# A nanobody against cytochrome c6

A loop tryptophan is the only aromatic residue at this site on cytochrome c6 from *Euglena gracilis*. Around it lie prolines, aliphatic side chains and the polar edge of a helix.

Target sequence: GGADVFADNCSTCHVNGGNVISAGKVLSKTAIEEYLDGGYTKEAIEYQVRNGKGPMPAWEGVLSEDEIVAVTDYVYTQAGGAWANVS

Starting nanobody: QVQLVESGGGLVQPGGRLRLSCAASGFVGDIFIAQWYRQSPGTERELVAAIFIKRDIIDYGDSVKGRFTISRDNAKTTVYLEMNSLKPEDTATYYCSAVYSSEQYWGRGTQVTVSS

Co-folded model of the target and the binder:
Amino acid sequence: GGADVFADNCSTCHVNGGNVISAGKVLSKTAIEEYLDGGYTKEAIEYQVRNGKGPMPAWEGVLSEDEIVAVTDYVYTQAGGAWANVS
Amino acid sequence: QVQLVESGGGLVQPGGRLRLSCAASGFVGDIFIAQWYRQSPGTERELVAAIFIKRDIIDYGDSVKGRFTISRDNAKTTVYLEMNSLKPEDTATYYCSAVYSSEQYWGRGTQVTVSS
Repeated sequence: GGADVFADNCSTCHVNGGNVISAGKVLSKTAIEEYLDGGYTKEAIEYQVRNGKGPMPAWEGVLSEDEIVAVTDYVYTQAGGAWANVS
Repeated sequence: QVQLVESGGGLVQPGGRLRLSCAASGFVGDIFIAQWYRQSPGTERELVAAIFIKRDIIDYGDSVKGRFTISRDNAKTTVYLEMNSLKPEDTATYYCSAVYSSEQYWGRGTQVTVSS
């Protein structure tokens, strides 16, 4: 599922919803609303997973369609919940 | 002790070629992302190239696309930046960076100067 996809591919840089490379561009709902084009939506999160941005690689063609959808849903849920207070 | 050491910088004429190396030591297991950044005086540090080693995803900054190539040595933890068709605007200190164990590490940098 999405948690497994995140653990295998994303957590190196985004451990506990943070960001090792770009301080402040963490995966809390508030941070995502501020820095992501399109704000805190599944569509905007999915777009960034597929296309990357700066030091974040593009995952299109690397992860399957199901994996992209699953990890997008996971990030969306965690950002509004467990990671809401990550700074 | 984790350490990144860049080498291969120098003075080269426009249109020239250089190869930078980044030797990594003290890492146990895989480095997940290796990157090259550059910085000129009075500017912000700029991502030049990255390789996400686990998946071999490679990306380049727009200004170097088609001219620079990032690669790695499978037998050693060494990352390379092959720089071709060098321009005066490529003059900068080049830094190797790695993400390992959810932390980002930096080398000391190597100077590249492109001047006639």

All structures and changes in binding described here were predicted, and none was measured. Numbering is sequential along each chain and follows no antibody scheme.

At the start, the binder's CDR2 met the target's Trp59 loop through Phe52, Arg55 and Ile57, and also reached Asp8 and Asn9 in the helix. CDR1 lay against target Thr12 and Cys13, CDR3 against Thr12, Val15 and Ile21, and framework residue Leu47 against target Gly54 and Pro55. Each variant was built on and compared with the baseline, the best design so far.

1. Arg55Met + Ile57Lys was predicted to weaken binding. In CDR2, Arg55 had hydrogen-bonded to target Asn9, while Ile57 lay against target Pro57, Trp59 and Val62. Methionine lacks arginine's side-chain donors, a possible cost, but the variant could not be placed reliably and neither mutation could be singled out.

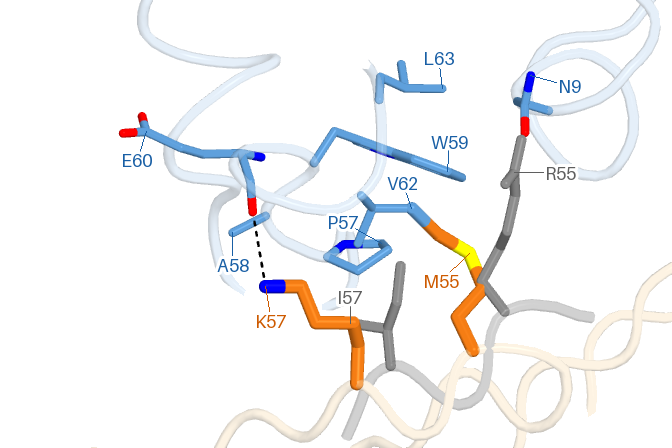
Arg55Met + Ile57Lys near target Asn9, Trp59 and Val62, with old side chains gray, new ones orange and target residues blue. Throughout, dashed lines are the polar contacts of just the one model drawn; the text counts only contacts that most of the models share.

2. Phe52Val + Ser102Gly + Glu103Ala was predicted to be deleterious. Phe52 had rested on target Trp59, and in CDR3, Ser102 had hydrogen-bonded to the target's Thr12 backbone while Glu103 grazed Val20. No dependable pose emerged, although shortening all three side chains plausibly removed useful contact.

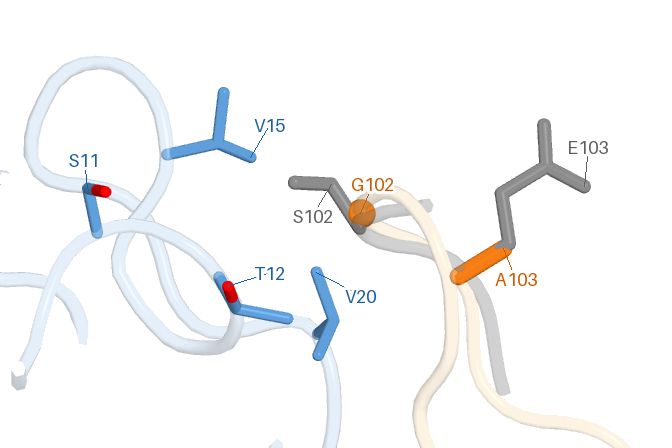
Ser102Gly + Glu103Ala beside target Thr12, Val15 and Val20.

3. Weaker binding was predicted for Phe32Met + Arg55Thr. Phe32 of CDR1 had lain against target Thr12, and Arg55 had spanned target Asn9 and Val62. Threonine may be too short to cover that distance, but the new contacts remained uncertain.

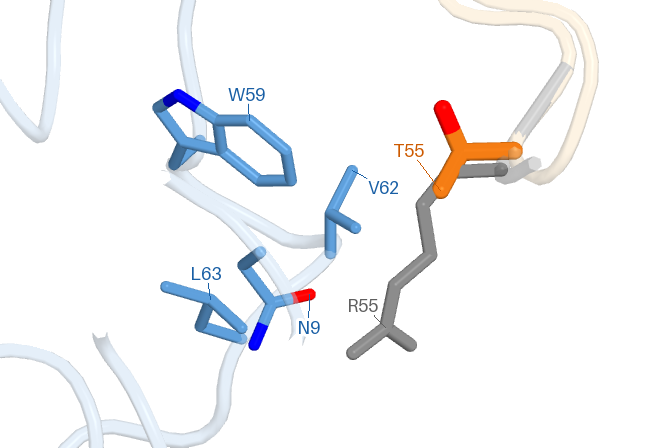
Arg55Thr beside target Asn9, Trp59 and Val62.

4. Lys54Tyr + Asp59Thr + Val99Asn was predicted to be damaging. In CDR2, Lys54 had hydrogen-bonded to the target's Asp8 backbone and Asp59 had brushed Gly54, while Val99 of CDR3 sat on target Ile21. An amide is a poor partner for isoleucine, which offered a tentative explanation in the absence of a reliable pose.

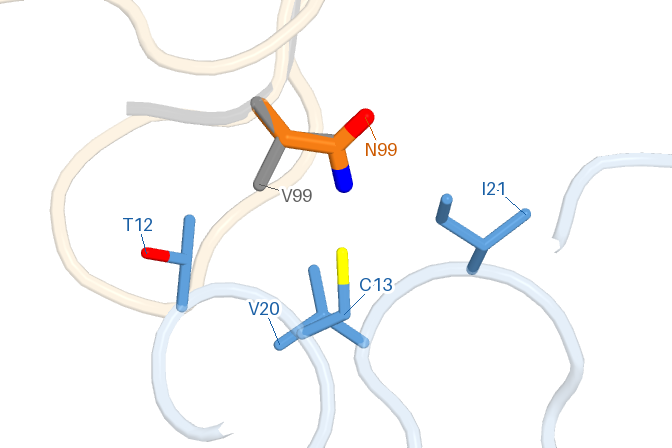
Val99Asn, laid onto the earlier design's pose, near target Cys13, Val20 and Ile21.

5. Ile33Leu + Arg55Tyr was predicted to strengthen binding and became the baseline. Tyr55 kept the hydrogen bond to target Asn9 and the contact with Val62, and added packing against Trp59. Leu33 in CDR1 gave up target Cys13, which the binder's Val99 now reached along with Val20. Ser102 gained a backbone-to-backbone bond with target Thr12, whereas Lys54 lost its bond and Gln104 loosened from target Ile21. Tyrosine's pairing of ring and hydroxyl probably suited this mixed surface, though its effect was not isolated.

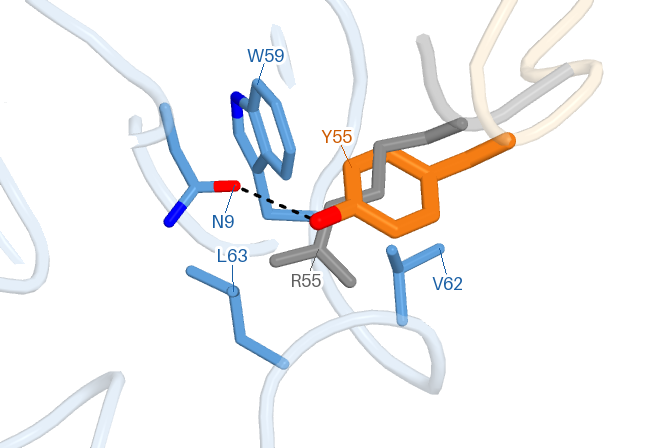
Arg55Tyr beside target Asn9, Trp59 and Val62.

6. Val28Pro + Ile57Lys was predicted to weaken binding greatly. Val28 in CDR1 had made no lasting contact, whereas Ile57 had covered target Pro57, Trp59 and Val62. Proline restricts a backbone and lysine adds charge, but without a trustworthy pose the size of the loss went unexplained.

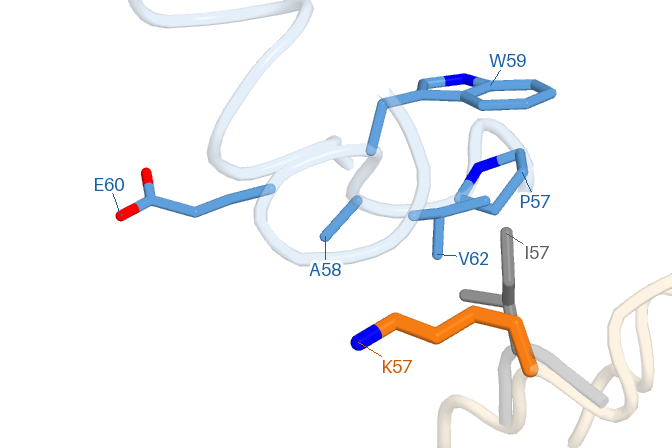
Ile57Lys near target Pro57, Trp59 and Val62.

7. Phe52Asn + Tyr100Leu was predicted to be severely damaging. Phe52 had packed against target Pro57 and Trp59, while Tyr100 of CDR3 only skimmed Thr12. The variant's placement was uncertain, but a small polar residue facing those target rings seemed the likelier liability.

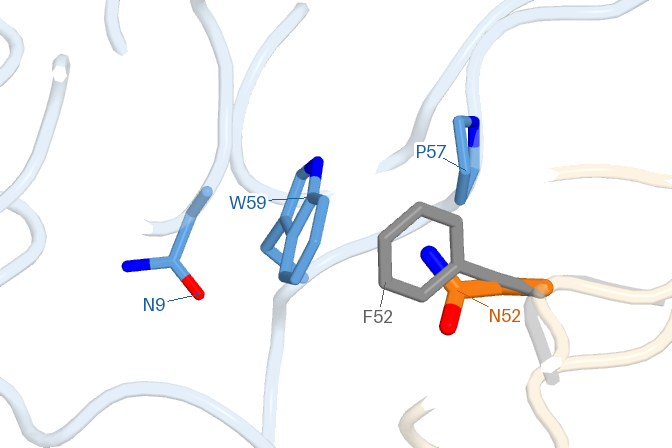
Phe52Asn near target Asn9, Pro57 and Trp59.

8. The CDR1 pair Leu33Gly + Gln35Leu was predicted to be deleterious. Leu35 turned a glancing contact with target Pro55 into packing, but Gly33 held no steady contact. Although Phe32 and Ser102 gained interactions, Phe52 lost target Trp59 and Val99 lost target Thr12 and Cys13. These indirect losses may have outweighed the gains.

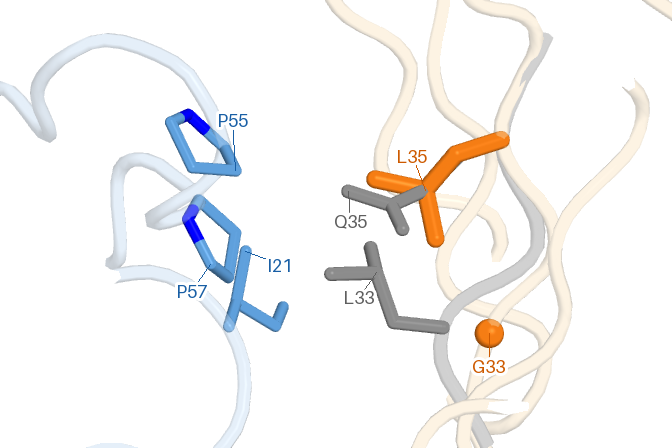
Leu33Gly + Gln35Leu beside target Ile21, Pro55 and Pro57.

9. For Ser101Gly + Ser102Gly + Gln104Tyr, all in CDR3, the prediction was weaker binding. Tyr104 settled against target Val20 and Ile21, which glutamine had scarcely reached. However, Gly101 lost a faint contact, and Gly102 forfeited hydrogen bonds to target Ser11 and Thr12 and packing against Val15. Adjacent glycines may also have made the loop costlier to order.

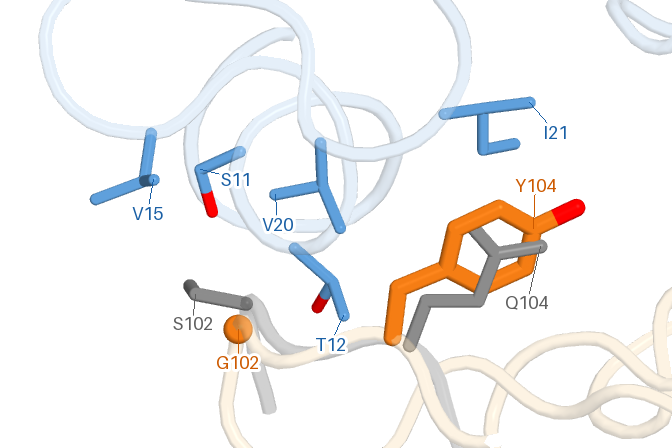
Ser102Gly + Gln104Tyr near target Thr12, Val15, Val20 and Ile21.

10. Asp59Met + Tyr100Arg was predicted to be strongly deleterious. The original residues had only brushed target Gly54 and Thr12, respectively, and the variant had no convincing pose. The binder's charge became more positive, but the contacts did not account for so large an effect.

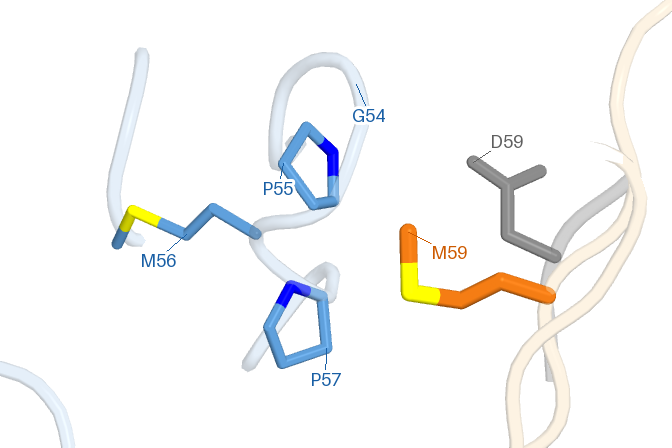
Asp59Met beside target Gly54, Pro55, Met56 and Pro57.

11. Phe52Leu + Ile57Lys was predicted to be advantageous, and both mutations were carried forward. Leu52 preserved packing against target Pro57 and Trp59. Lys57 gave up those contacts but kept Val62 and hydrogen-bonded to the target's Ala58 backbone. Phe32 gained target Thr12, Cys13 and Trp59, while Leu47, Val99 and Ser102 shed some interactions. Since Ile57Lys had also appeared in variants 1 and 6, its value may depend on its neighbours, with the smaller leucine perhaps letting the loops settle differently.

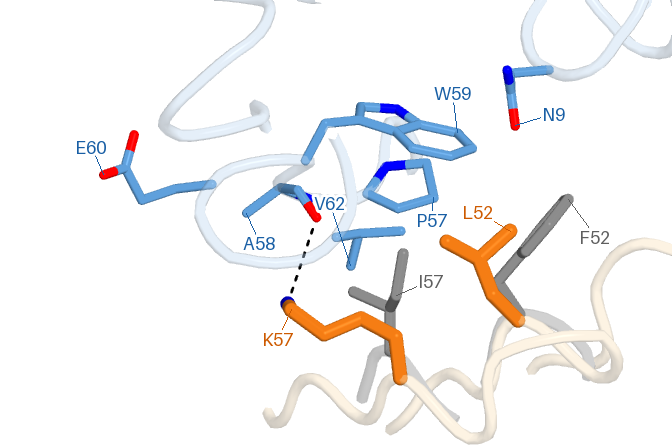
Phe52Leu + Ile57Lys near target Pro57, Ala58, Trp59 and Val62.

12. Tyr55Arg + Lys57Arg was predicted to weaken binding. Arg55 still bonded to target Asn9 but no longer lay against Trp59, and Arg57 retained target Val62 without the bond to Ala58. The result fitted the idea that the tyrosine ring contributed something beyond a hydrogen bond.

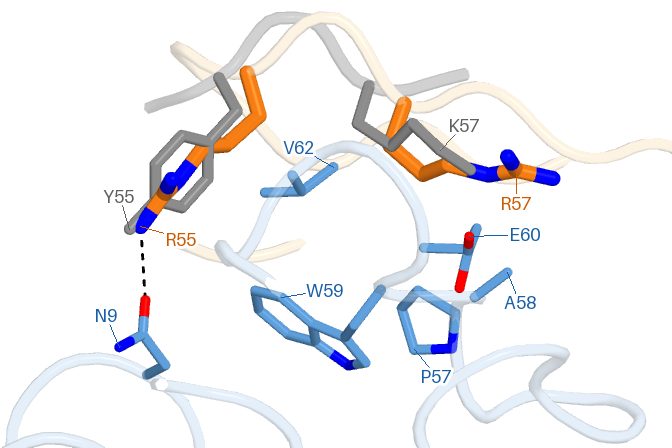
Tyr55Arg + Lys57Arg beside target Asn9, Ala58, Trp59 and Val62.

13. Much weaker binding was predicted for Phe32Leu + Lys57Arg + Ser102Ile. Leu32 kept target Thr12 but lost Asn9, Cys13 and Trp59. Ile102 touched target Thr12 and Val15 but lacked serine's hydrogen bond. Arg57 here bonded to the target backbone at both Ala58 and Glu60, apparently too little to offset the lost ring and hydroxyl.

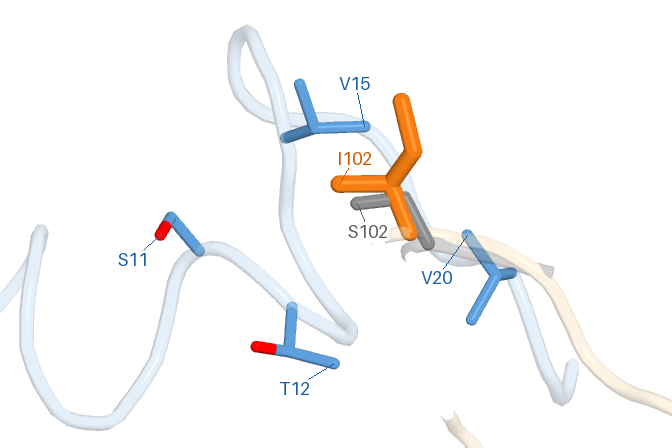
Ser102Ile near target Ser11, Thr12 and Val15.

14. Leu33Tyr + Leu52Phe + Tyr55Trp was predicted to be highly damaging. Both leucines had touched target Pro57, and Leu52 and Tyr55 had shared target Trp59. Phenylalanine had been accommodated at position 52 earlier, so crowding from enlarging all three together was plausible, though no reliable pose confirmed it.

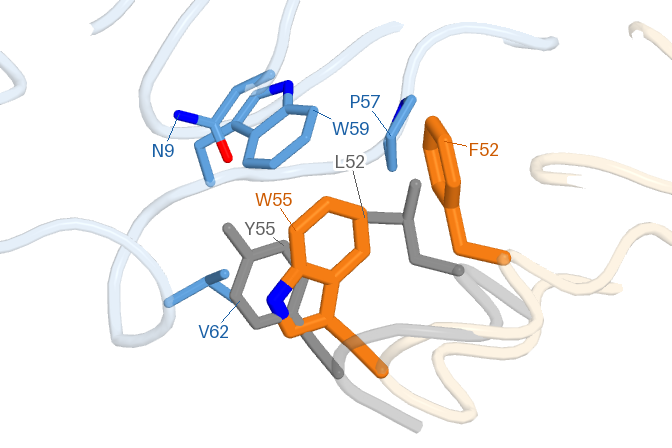
Leu52Phe + Tyr55Trp beside target Asn9, Pro57 and Trp59.

15. Tyr55Leu + Ser102Val was predicted to weaken binding sharply. The mutations removed the hydroxyls of residues that had hydrogen-bonded to target Asn9 and the Thr12 backbone. The new arrangement was unresolved, but hydrocarbon side chains cannot make such bonds, which probably contributed.

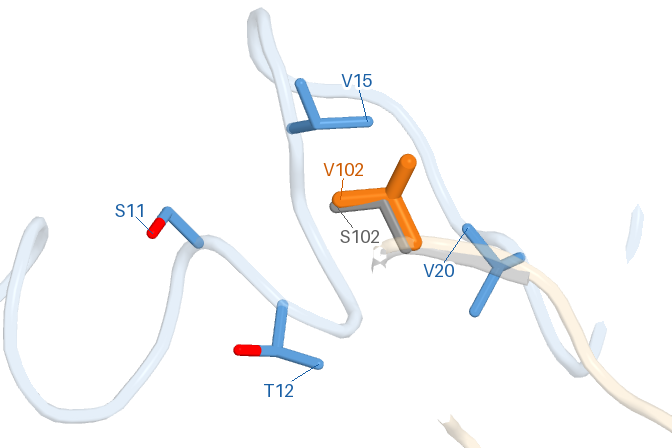
Ser102Val near target Ser11, Thr12 and Val15.

16. Leu33Ala + Asp59Leu + Val99Asp was predicted to be severely deleterious. Leu33 had rested on target Pro57, Asp59 had been peripheral, and Val99 had nestled against target Thr12, Cys13 and Ile21. No firm pose was found. Placing a carboxylate on that largely nonpolar patch was a likely penalty, perhaps compounded by the shortening at position 33.

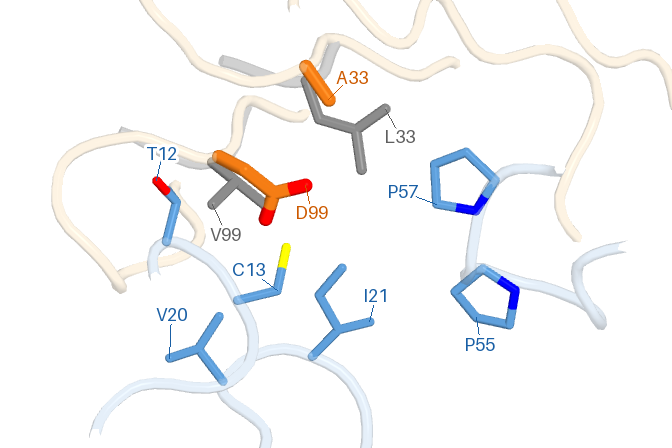
Leu33Ala + Val99Asp, laid onto the earlier design's pose, near target Cys13, Ile21 and Pro57.

17. Val28Pro + Phe32Trp + Gln104Met was predicted to be beneficial and became the baseline. Trp32 lay against target Asn9 and Thr12, without phenylalanine's contacts to Cys13 and Trp59. Met104 kept target Ile21, and Pro28, like valine, made no lasting contact. The contacts did not explain the gain. A broader ring on the helix, a less polar partner for Ile21 or a stiffer CDR1 could each have helped.

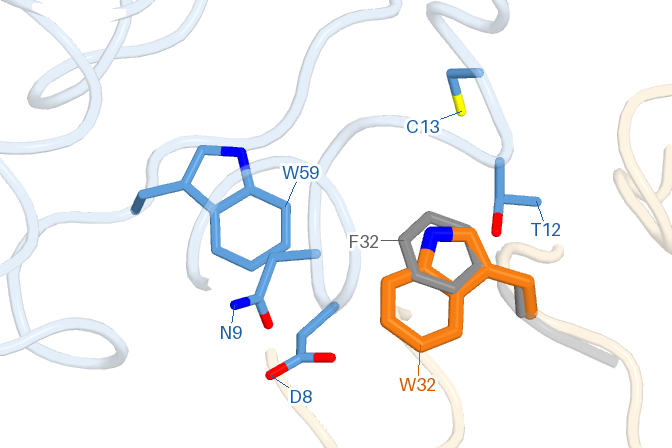
Phe32Trp beside target Asn9, Thr12, Cys13 and Trp59.

18. Trp32Tyr + Leu52Asp + Lys57Thr was predicted to weaken binding greatly. Trp32 had covered target Asn9 and Thr12, Leu52 had met target Pro57 and Trp59, and Lys57 had reached the target's Ala58 backbone. The variant could not be positioned with confidence, but aspartate probably suited the rings poorly, and threonine may have lacked lysine's reach.

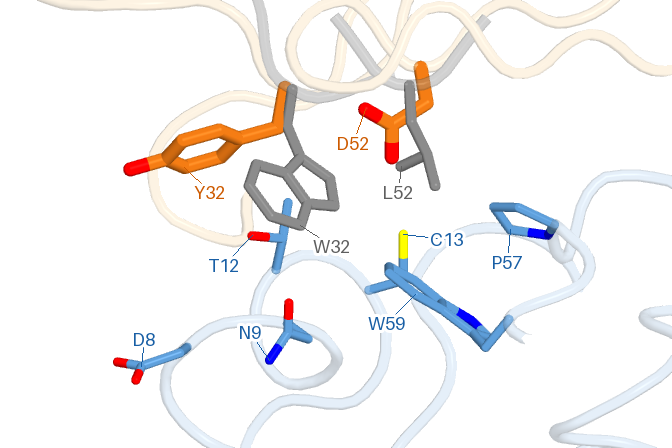
Trp32Tyr + Leu52Asp near target Asn9, Thr12, Pro57 and Trp59.

The best design was variant 17, which carried Val28Pro + Phe32Trp + Ile33Leu + Phe52Leu + Arg55Tyr + Ile57Lys + Gln104Met. It was predicted to bind far better than the starting nanobody, with moderate confidence in the modelled interface.

Final sequence: QVQLVESGGGLVQPGGRLRLSCAASGFPGDIWLAQWYRQSPGTERELVAAILIKYDKIDYGDSVKGRFTISRDNAKTTVYLEMNSLKPEDTATYYCSAVYSSEMYWGRGTQVTVSS

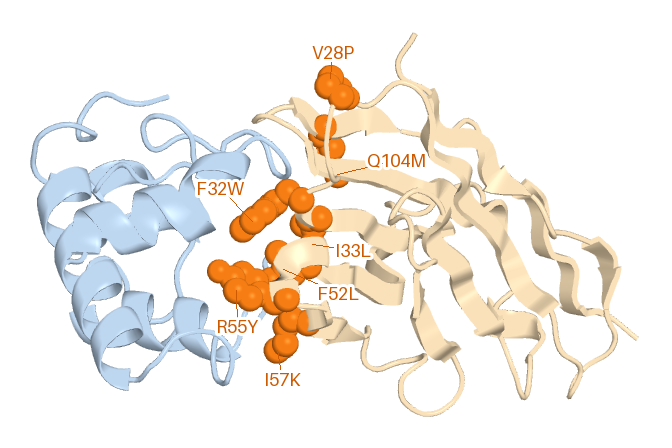
The final complex, with the target pale blue, the binder pale orange and side chains that differ from the start shown as orange spheres.

Around the target's Pro57 and Trp59, the predictions favored medium-sized hydrophobic residues, with leucine at binder positions 33 and 52. Beside them they favored side chains that both pack and hydrogen-bond: Tyr55 for target Asn9, Trp59 and Val62, and, in the company of Leu52, Lys57 for target Val62 and the Ala58 backbone. The binder's Gln35 and Leu47 completed this side at the target's Pro55 backbone and Gly54.

Along the target helix, they favored an aromatic residue at binder position 32 and serine at 102, bonded to the Thr12 backbone. Target Ile21 was best matched by the nonpolar Val99 and Met104 of the binder.

Because every variant combined mutations, these preferences remain inferences. With that limit, the predictions favored avoiding polar or charged residues at binder positions 52 and 99, loss of the hydroxyls at 55 and 102, truncation at 33, and simultaneous enlargement of 33, 52 and 55.